Biochemist: The target is a bacterial type II toxin-antitoxin system toxin of the RelE/ParE family: MVFIESSRFSDRRRRYLDDDAFRSLQNLILMHPEQGRLIRGGRGLRKIRFAPSGRGKSGAFRVIYYLAVGESIIYLLDLYSKSDKDDLTPDEIKALAALIKP

The starting binder is a nanobody, numbered sequentially along its chain: QVQLVESGGGLVQAGDSLRLSCAASGRTSSLTTYGWFRQAPGKERERVASIRRRGGSTDYADSVKGRFTISRDNAKRTLYLQMNTLKPEDTAVYYCAAVDYDNWLYWGQGTQVTVSS

Backbone model:
Amino acid sequence: MVFIESSRFSDRRRRYLDDDAFRSLQNLILMHPEQGRLIRGGRGLRKIRFAPSGRGKSGAFRVIYYLAVGESIIYLLDLYSKSDKDDLTPDEIKALAALIKP
Amino acid sequence: QVQLVESGGGLVQAGDSLRLSCAASGRTSSLTTYGWFRQAPGKERERVASIRRRGGSTDYADSVKGRFTISRDNAKRTLYLQMNTLKPEDTAVYYCAAVDYDNWLYWGQGTQVTVSS
Repeated sequence: MVFIESSRFSDRRRRYLDDDAFRSLQNLILMHPEQGRLIRGGRGLRKIRFAPSGRGKSGAFRVIYYLAVGESIIYLLDLYSKSDKDDLTPDEIKALAALIKP
Repeated sequence: QVQLVESGGGLVQAGDSLRLSCAASGRTSSLTTYGWFRQAPGKERERVASIRRRGGSTDYADSVKGRFTISRDNAKRTLYLQMNTLKPEDTAVYYCAAVDYDNWLYWGQGTQVTVSS
């Protein structure tokens, strides 16, 4: 199973997660890659809640990803804090889904 | 809190079998998925196998499919990894892992498995 990051995800990951926290996120998804909730209208995008055991100020995050089952690839598309954002808008969902070319 | 304690590691020869156990204690009713990870020296920790509490569905890394079997005994609150046809590349520290419904990931302390040729 291979992880591929969007530029948006990479930028936010480096800002908000240290290496141990990012490894924990990867391991969480790997435990059961289909566990993330399918996003309505997301064309297969999934959302999973992640709370790093942390230093400093951290809250729960939402991670948006796509599981490419036939290719054994997980696309990490977005990362955001629940305290800053409740849900993705339909336009945001569409933009993230467009990163996964059919 | 959840505590996970592995046992059953050791030194074996290529082709041998070994069974790892993981005893779970604490608030185990909140756990949704159990798994085994391993970490060889100088490498990233990798998932070996997982099993869901509901339905018992399993998933395996390609490198162990057909050789390893994950199972769980609910009454004993114990997770197992049966490792058959062991290879030197299976040498690693093996970690028991579990995830709860809030997506907290719990780890055991690890047990060493060494496979000599």

How does it sit?

Structural biologist: All structures and binding effects here are computed predictions, not experimental measurements. The nanobody covers a target helix and nearby loops. Its Thr33, Phe37, Ala97 and Val99 surround target Met31, while its Phe37, Leu105 and Trp107 lie against target Asn27. Binder Arg47 and Ser50 hydrogen-bond to the target backbone at Leu30 and Met31, respectively. CDR3 holds target Arg49 through hydrogen bonds from Tyr101 and Asn103 and a salt bridge from Asp102.

Biochemist: What does Thr33 to Ser in the binder's CDR1 do?

Structural biologist: It is expected to enhance affinity, and becomes the incumbent. Threonine rested against target Met31; serine, a methyl group smaller, only grazes Met31 and His32. Binder Arg52 also loses its hydrogen bond to that histidine, so the contacts don't explain the gain.

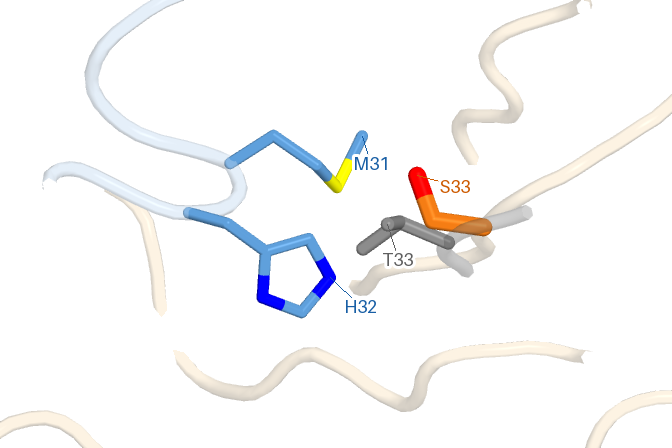
Thr33 to Ser beside target Met31 and His32, with the old side chain gray, the new one orange and target residues blue. Here and below, any dashes link polar atoms that lie close in one sampled model; the text counts only contacts that most of the models share.

Biochemist: And Ile51 to Val in CDR2?

Structural biologist: The predicted effect is neutral, so the incumbent stays. Either side chain only brushes target His32, which suggests little depends on the extra carbon.

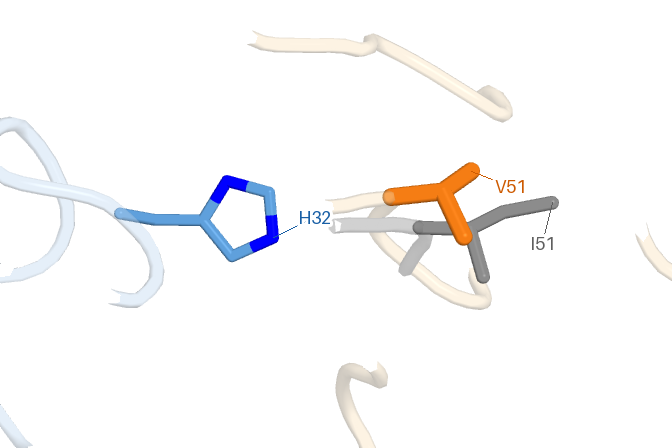
Ile51 to Val near target His32.

Biochemist: Suppose Gly35 to Ser in CDR1 joins Asp102 to Met and Trp104 to Tyr in CDR3?

Structural biologist: That candidate is predicted to bind worse and is dropped. Binder Ser35 gains packing against target Met31 while Ser50 loses it, and binder Ser33 gains a hydrogen bond to target His32. Met102 still touches target Arg49 but cannot form the salt bridge. Tryptophan covered target Ala51, Ser53 and Gly54; tyrosine keeps only Ser53. The lost charge pair may matter, but no edit is isolated.

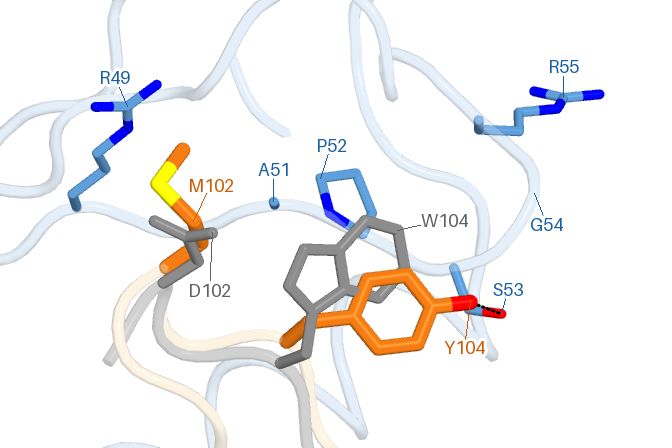
Trp104 to Tyr and Asp102 to Met near target Arg49, Ala51, Ser53 and Gly54.

Biochemist: What about Leu105 to Thr in CDR3?

Structural biologist: The predicted effect is strongly negative, so leucine stays. It lay against target Asn27, whereas the variant cannot be placed reliably. Perhaps the shorter, more polar threonine covers the helix poorly.

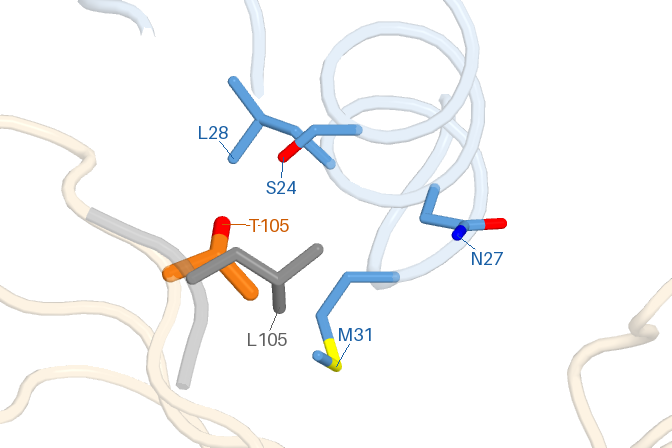
Leu105 to Thr beside target Ser24, Asn27, Leu28 and Met31.

Biochemist: How do Ser50 to Ala in CDR2, with Val99 to Thr and Tyr101 to His in CDR3, fare?

Structural biologist: They are expected to reduce affinity greatly, and none is kept. No dependable pose emerges. Alanine lacks the hydroxyl that, in the incumbent, bonds to target His32 and the Met31 backbone. Threonine adds polarity where valine met the target's hydrophobic Leu28 and Met31. Tyr101 bonded to target Arg49 through its backbone, which histidine also has. The blame can't be apportioned.

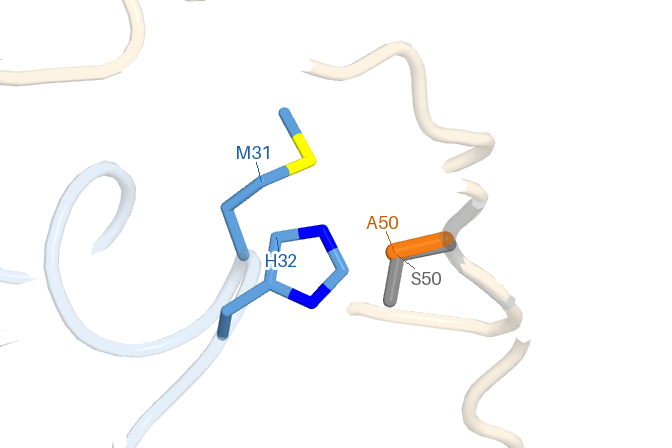
Ser50 to Ala, laid onto the earlier design's pose, near target Met31 and His32.

Biochemist: And Trp104 to His in CDR3?

Structural biologist: This candidate is predicted to bind better and becomes the incumbent. The large indole lay across target Ala51, Ser53 and Gly54, while histidine scarcely reaches Ala51. A smaller, more polar ring may suit that loop, though contacts alone don't account for the improvement.

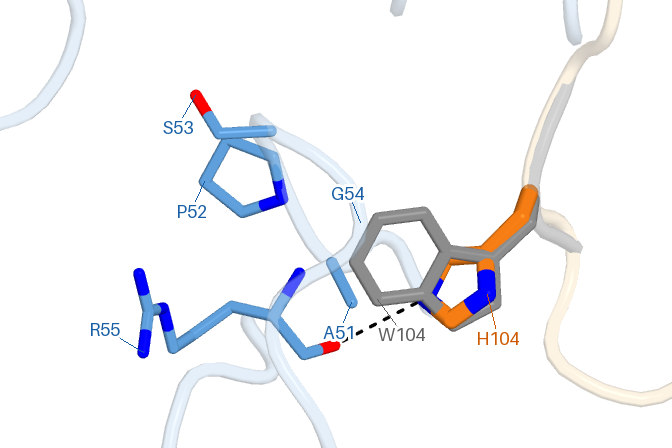
Trp104 to His beside target Ala51 through Arg55.

Biochemist: What about Arg52 to Tyr and Gly55 to Thr in CDR2, plus Leu105 to Ile?

Structural biologist: Predicted binding is about the same, and the incumbent stands. Tyrosine takes arginine's place against target His32, position 55 makes no lasting contact either way, and binder Ser50 loses its bond to that histidine. Isoleucine retains the contact with target Asn27, plausibly because it matches leucine's size and hydrophobicity.

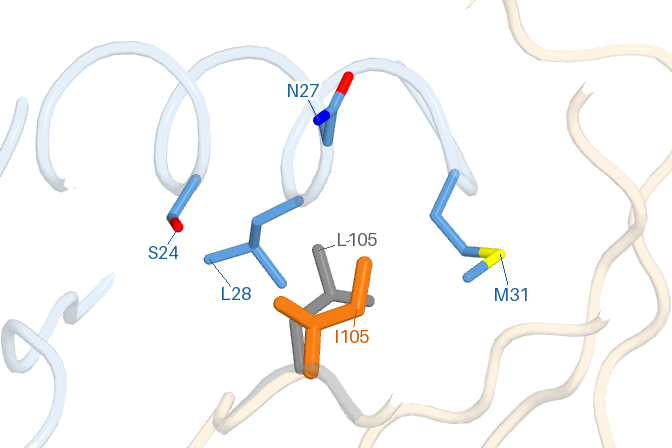
Leu105 to Ile beside target Ser24, Asn27, Leu28 and Met31.

Biochemist: And Leu105 to His?

Structural biologist: It is predicted to bind far worse and is discarded. Leucine's packing against target Asn27 gives way to an uncertain pose. A flat, polar ring is probably a poor substitute for an aliphatic chain here.

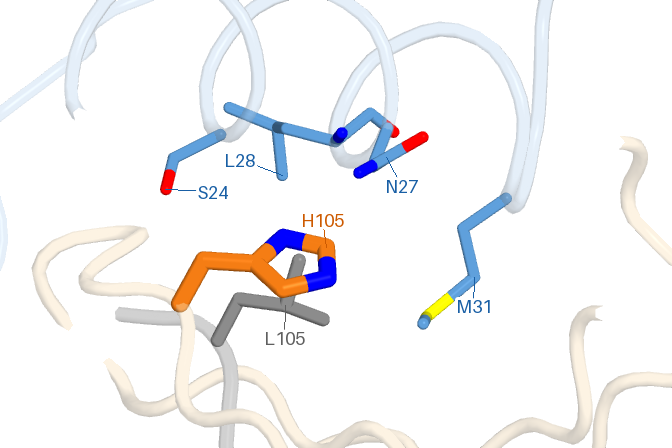
Leu105 to His beside target Ser24, Asn27, Leu28 and Met31.

Biochemist: What does Tyr101 to Asp in CDR3 do?

Structural biologist: Expected affinity hardly changes, so tyrosine remains. The hydrogen bond to target Arg49 comes from the binder's backbone and survives the swap, which likely explains the tolerance. Binder Asp102 adds contact with target Lys57, without evident benefit.

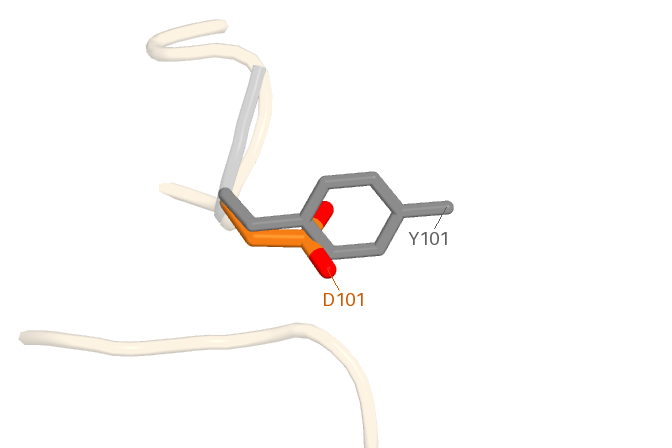
Tyr101 to Asp, with no target residue close enough to be drawn.

Biochemist: How about Gly35 to Arg, Ser50 to Lys and Arg52 to Tyr together?

Structural biologist: Their predicted effect is strongly negative, and the incumbent holds. Glycine skimmed target Met31, serine bonded to Met31 and His32, and arginine leaned on His32; the variant has no trustworthy placement. Long, charged chains replacing small residues could crowd that patch, though the edits aren't separated.

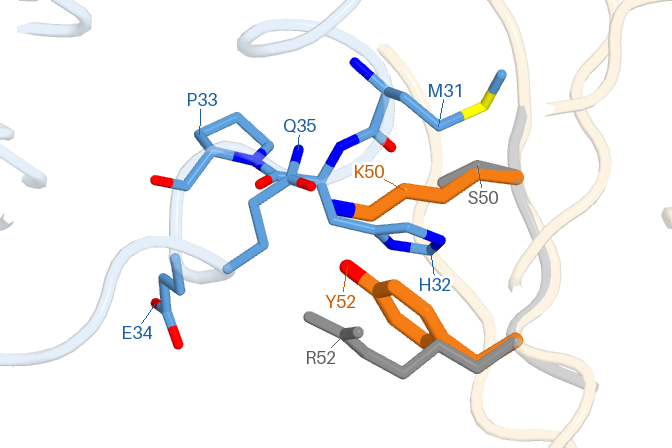
Ser50 to Lys and Arg52 to Tyr, laid onto the earlier design's pose, near target Met31 through Gln35.

Biochemist: And Ala97 to Leu, at the start of CDR3?

Structural biologist: It is expected to reduce affinity, so alanine stays. In the incumbent, alanine only grazes target Met31. Leucine presses against it, as does binder Arg47 now, and binder Leu105 gains target Ser24 and Leu28. Added contacts don't explain a loss; possibly the bulk disturbs the nanobody's seating.

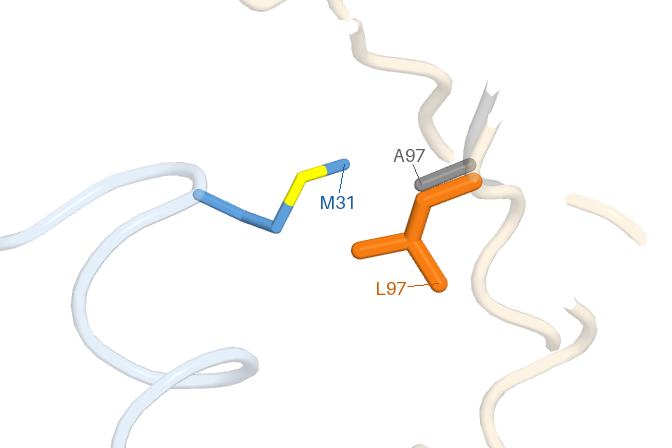
Ala97 to Leu beside target Met31.

Biochemist: What about Ser57 to Phe in CDR2?

Structural biologist: The predicted effect is neutral, and the edit isn't kept. Like serine, the aromatic ring merely skims target His32, apparently finding nothing further to cover.

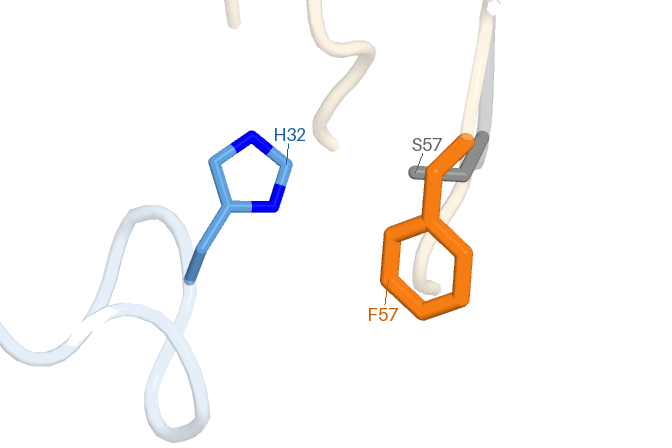
Ser57 to Phe near target His32.

Biochemist: And Leu105 to Lys?

Structural biologist: That is expected to reduce affinity sharply, so leucine is retained. With no reliable pose, the fate of the contact with target Asn27 is unknown. Lysine is long enough, so its charge or unbranched shape may be the difficulty.

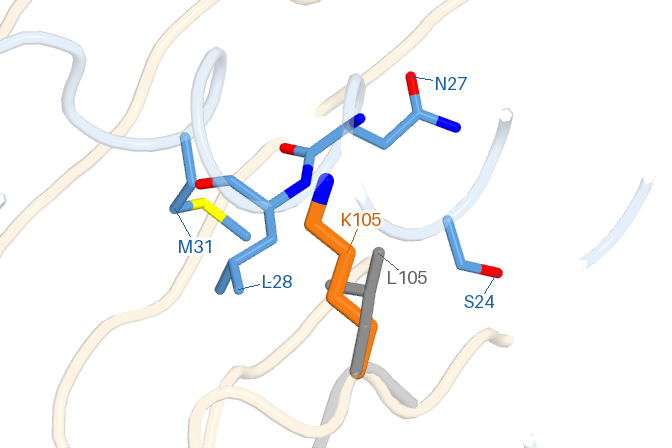
Leu105 to Lys, laid onto the earlier design's pose, near target Ser24, Asn27, Leu28 and Met31.

Biochemist: How does Ser50 to Gly fare?

Structural biologist: The candidate is predicted to bind much worse and is set aside. Serine nestled against target Met31 and bonded to its backbone and to His32; glycine makes no steady contact. Binder Arg47 and Leu105 now touch that methionine, Arg47 also bonding to its backbone, but apparently cannot compensate. This isolated edit argues that serine itself matters.

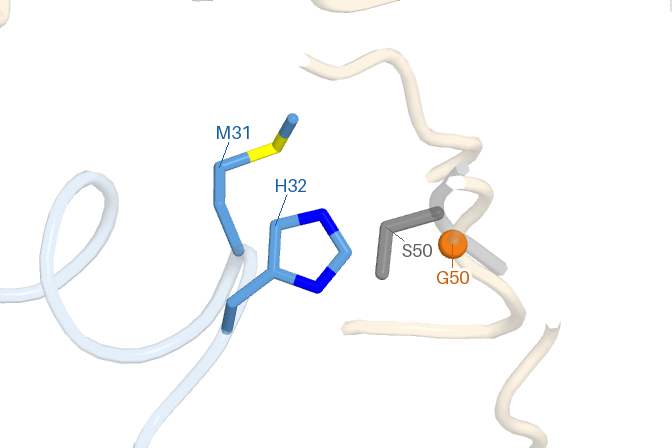
Ser50 to Gly beside target Met31 and His32.

Biochemist: And Asn103 to Tyr in CDR3?

Structural biologist: Predicted affinity is essentially unchanged, leaving the incumbent in place. Tyrosine keeps the contact with target Leu28 and adds Gln35 and Ile48, but gives up the bond to the Arg49 backbone. Binder Ser50 also loses its bond to target His32. New packing may offset lost hydrogen bonds.

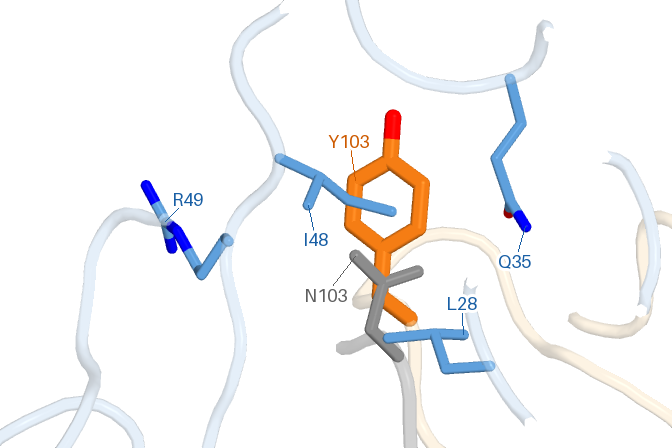
Asn103 to Tyr among target Leu28, Gln35, Ile48 and Arg49.

Biochemist: What about Gly35 to Asp, Arg52 to Ser and Leu105 to Val?

Structural biologist: The predicted effect is large and negative, so none carries forward. The old residues touched target Met31 (lightly), His32 and Asn27, respectively; the new ones cannot be confidently positioned. A charge beside methionine or either shortened side chain could contribute.

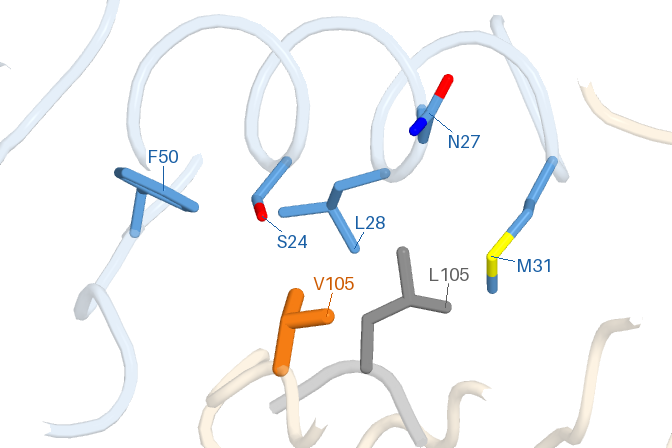
Leu105 to Val near target Ser24, Asn27, Leu28, Met31 and Phe50.

Biochemist: And Leu31 to Val in CDR1, with Arg52 to Tyr and Arg53 to Lys in CDR2?

Structural biologist: The predicted effect is positive, making this the incumbent. Binder positions 31 and 53 have no persistent target contact before or after. Tyrosine, like arginine, rests on target His32. Ring-against-ring packing might help, but Tyr52 also appeared in neutral and unfavorable combinations, so the credit belongs to the set.

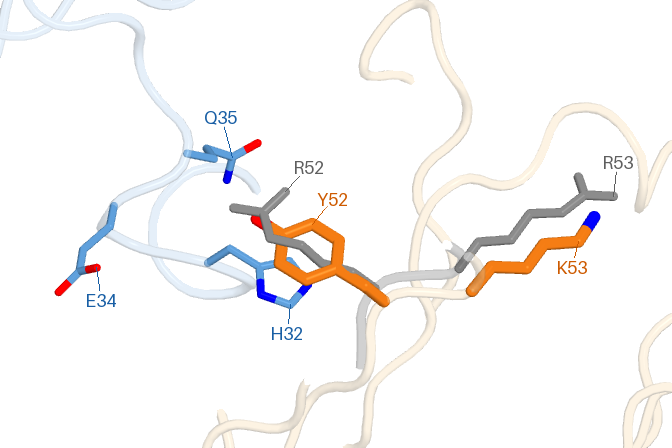
Arg52 to Tyr and Arg53 to Lys near target His32, Glu34 and Gln35.

Biochemist: Which design is best overall?

Structural biologist: That incumbent: QVQLVESGGGLVQAGDSLRLSCAASGRTSSVTSYGWFRQAPGKERERVASIYKRGGSTDYADSVKGRFTISRDNAKRTLYLQMNTLKPEDTAVYYCAAVDYDNHLYWGQGTQVTVSS

It carries Leu31 to Val, Thr33 to Ser, Arg52 to Tyr, Arg53 to Lys and Trp104 to His. It is predicted to bind far better than the start, with moderate confidence in the modelled interface.

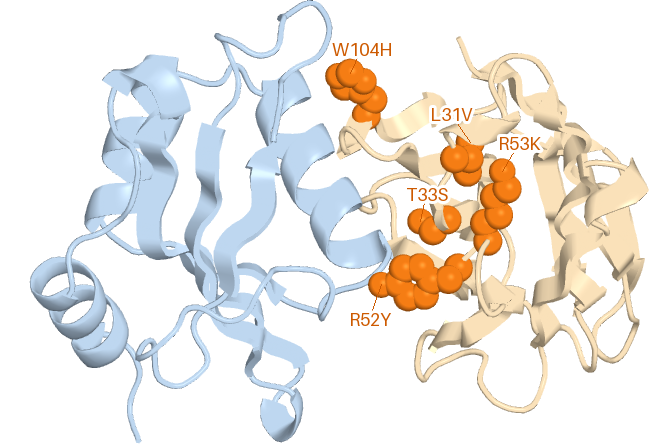
The final complex, with the target pale blue, the binder pale orange and side chains that differ from the start as orange spheres.

Biochemist: So what does this target want from a binder?

Structural biologist: The predictions favor hydrophobic cover over target Asn27, Leu28 and Met31, supplied by binder Phe37, Val99, Leu105 and Trp107, though neither aromatic position is varied. Position 105 appears to need a leucine-sized aliphatic chain, and position 50 a small hydrogen-bonding serine. Binder Arg47 bonds to the target backbone, while Ser33 and Tyr52 meet target His32. Target Arg49 is held by the binder's acidic Asp102, with Asn103 and the backbone at 101, two positions that tolerate a substitution. Serine is preferred to threonine at binder position 33, and histidine to tryptophan at 104.

The predictions disfavor polar or charged residues at binder position 105, removing the side chain at 50, and bulk at 97. Replacing binder Gly35, Val99 or Asp102 looks risky, though only combined edits suggest it. Around the target's Met31, a suitable fit seems to count for more than extra contact.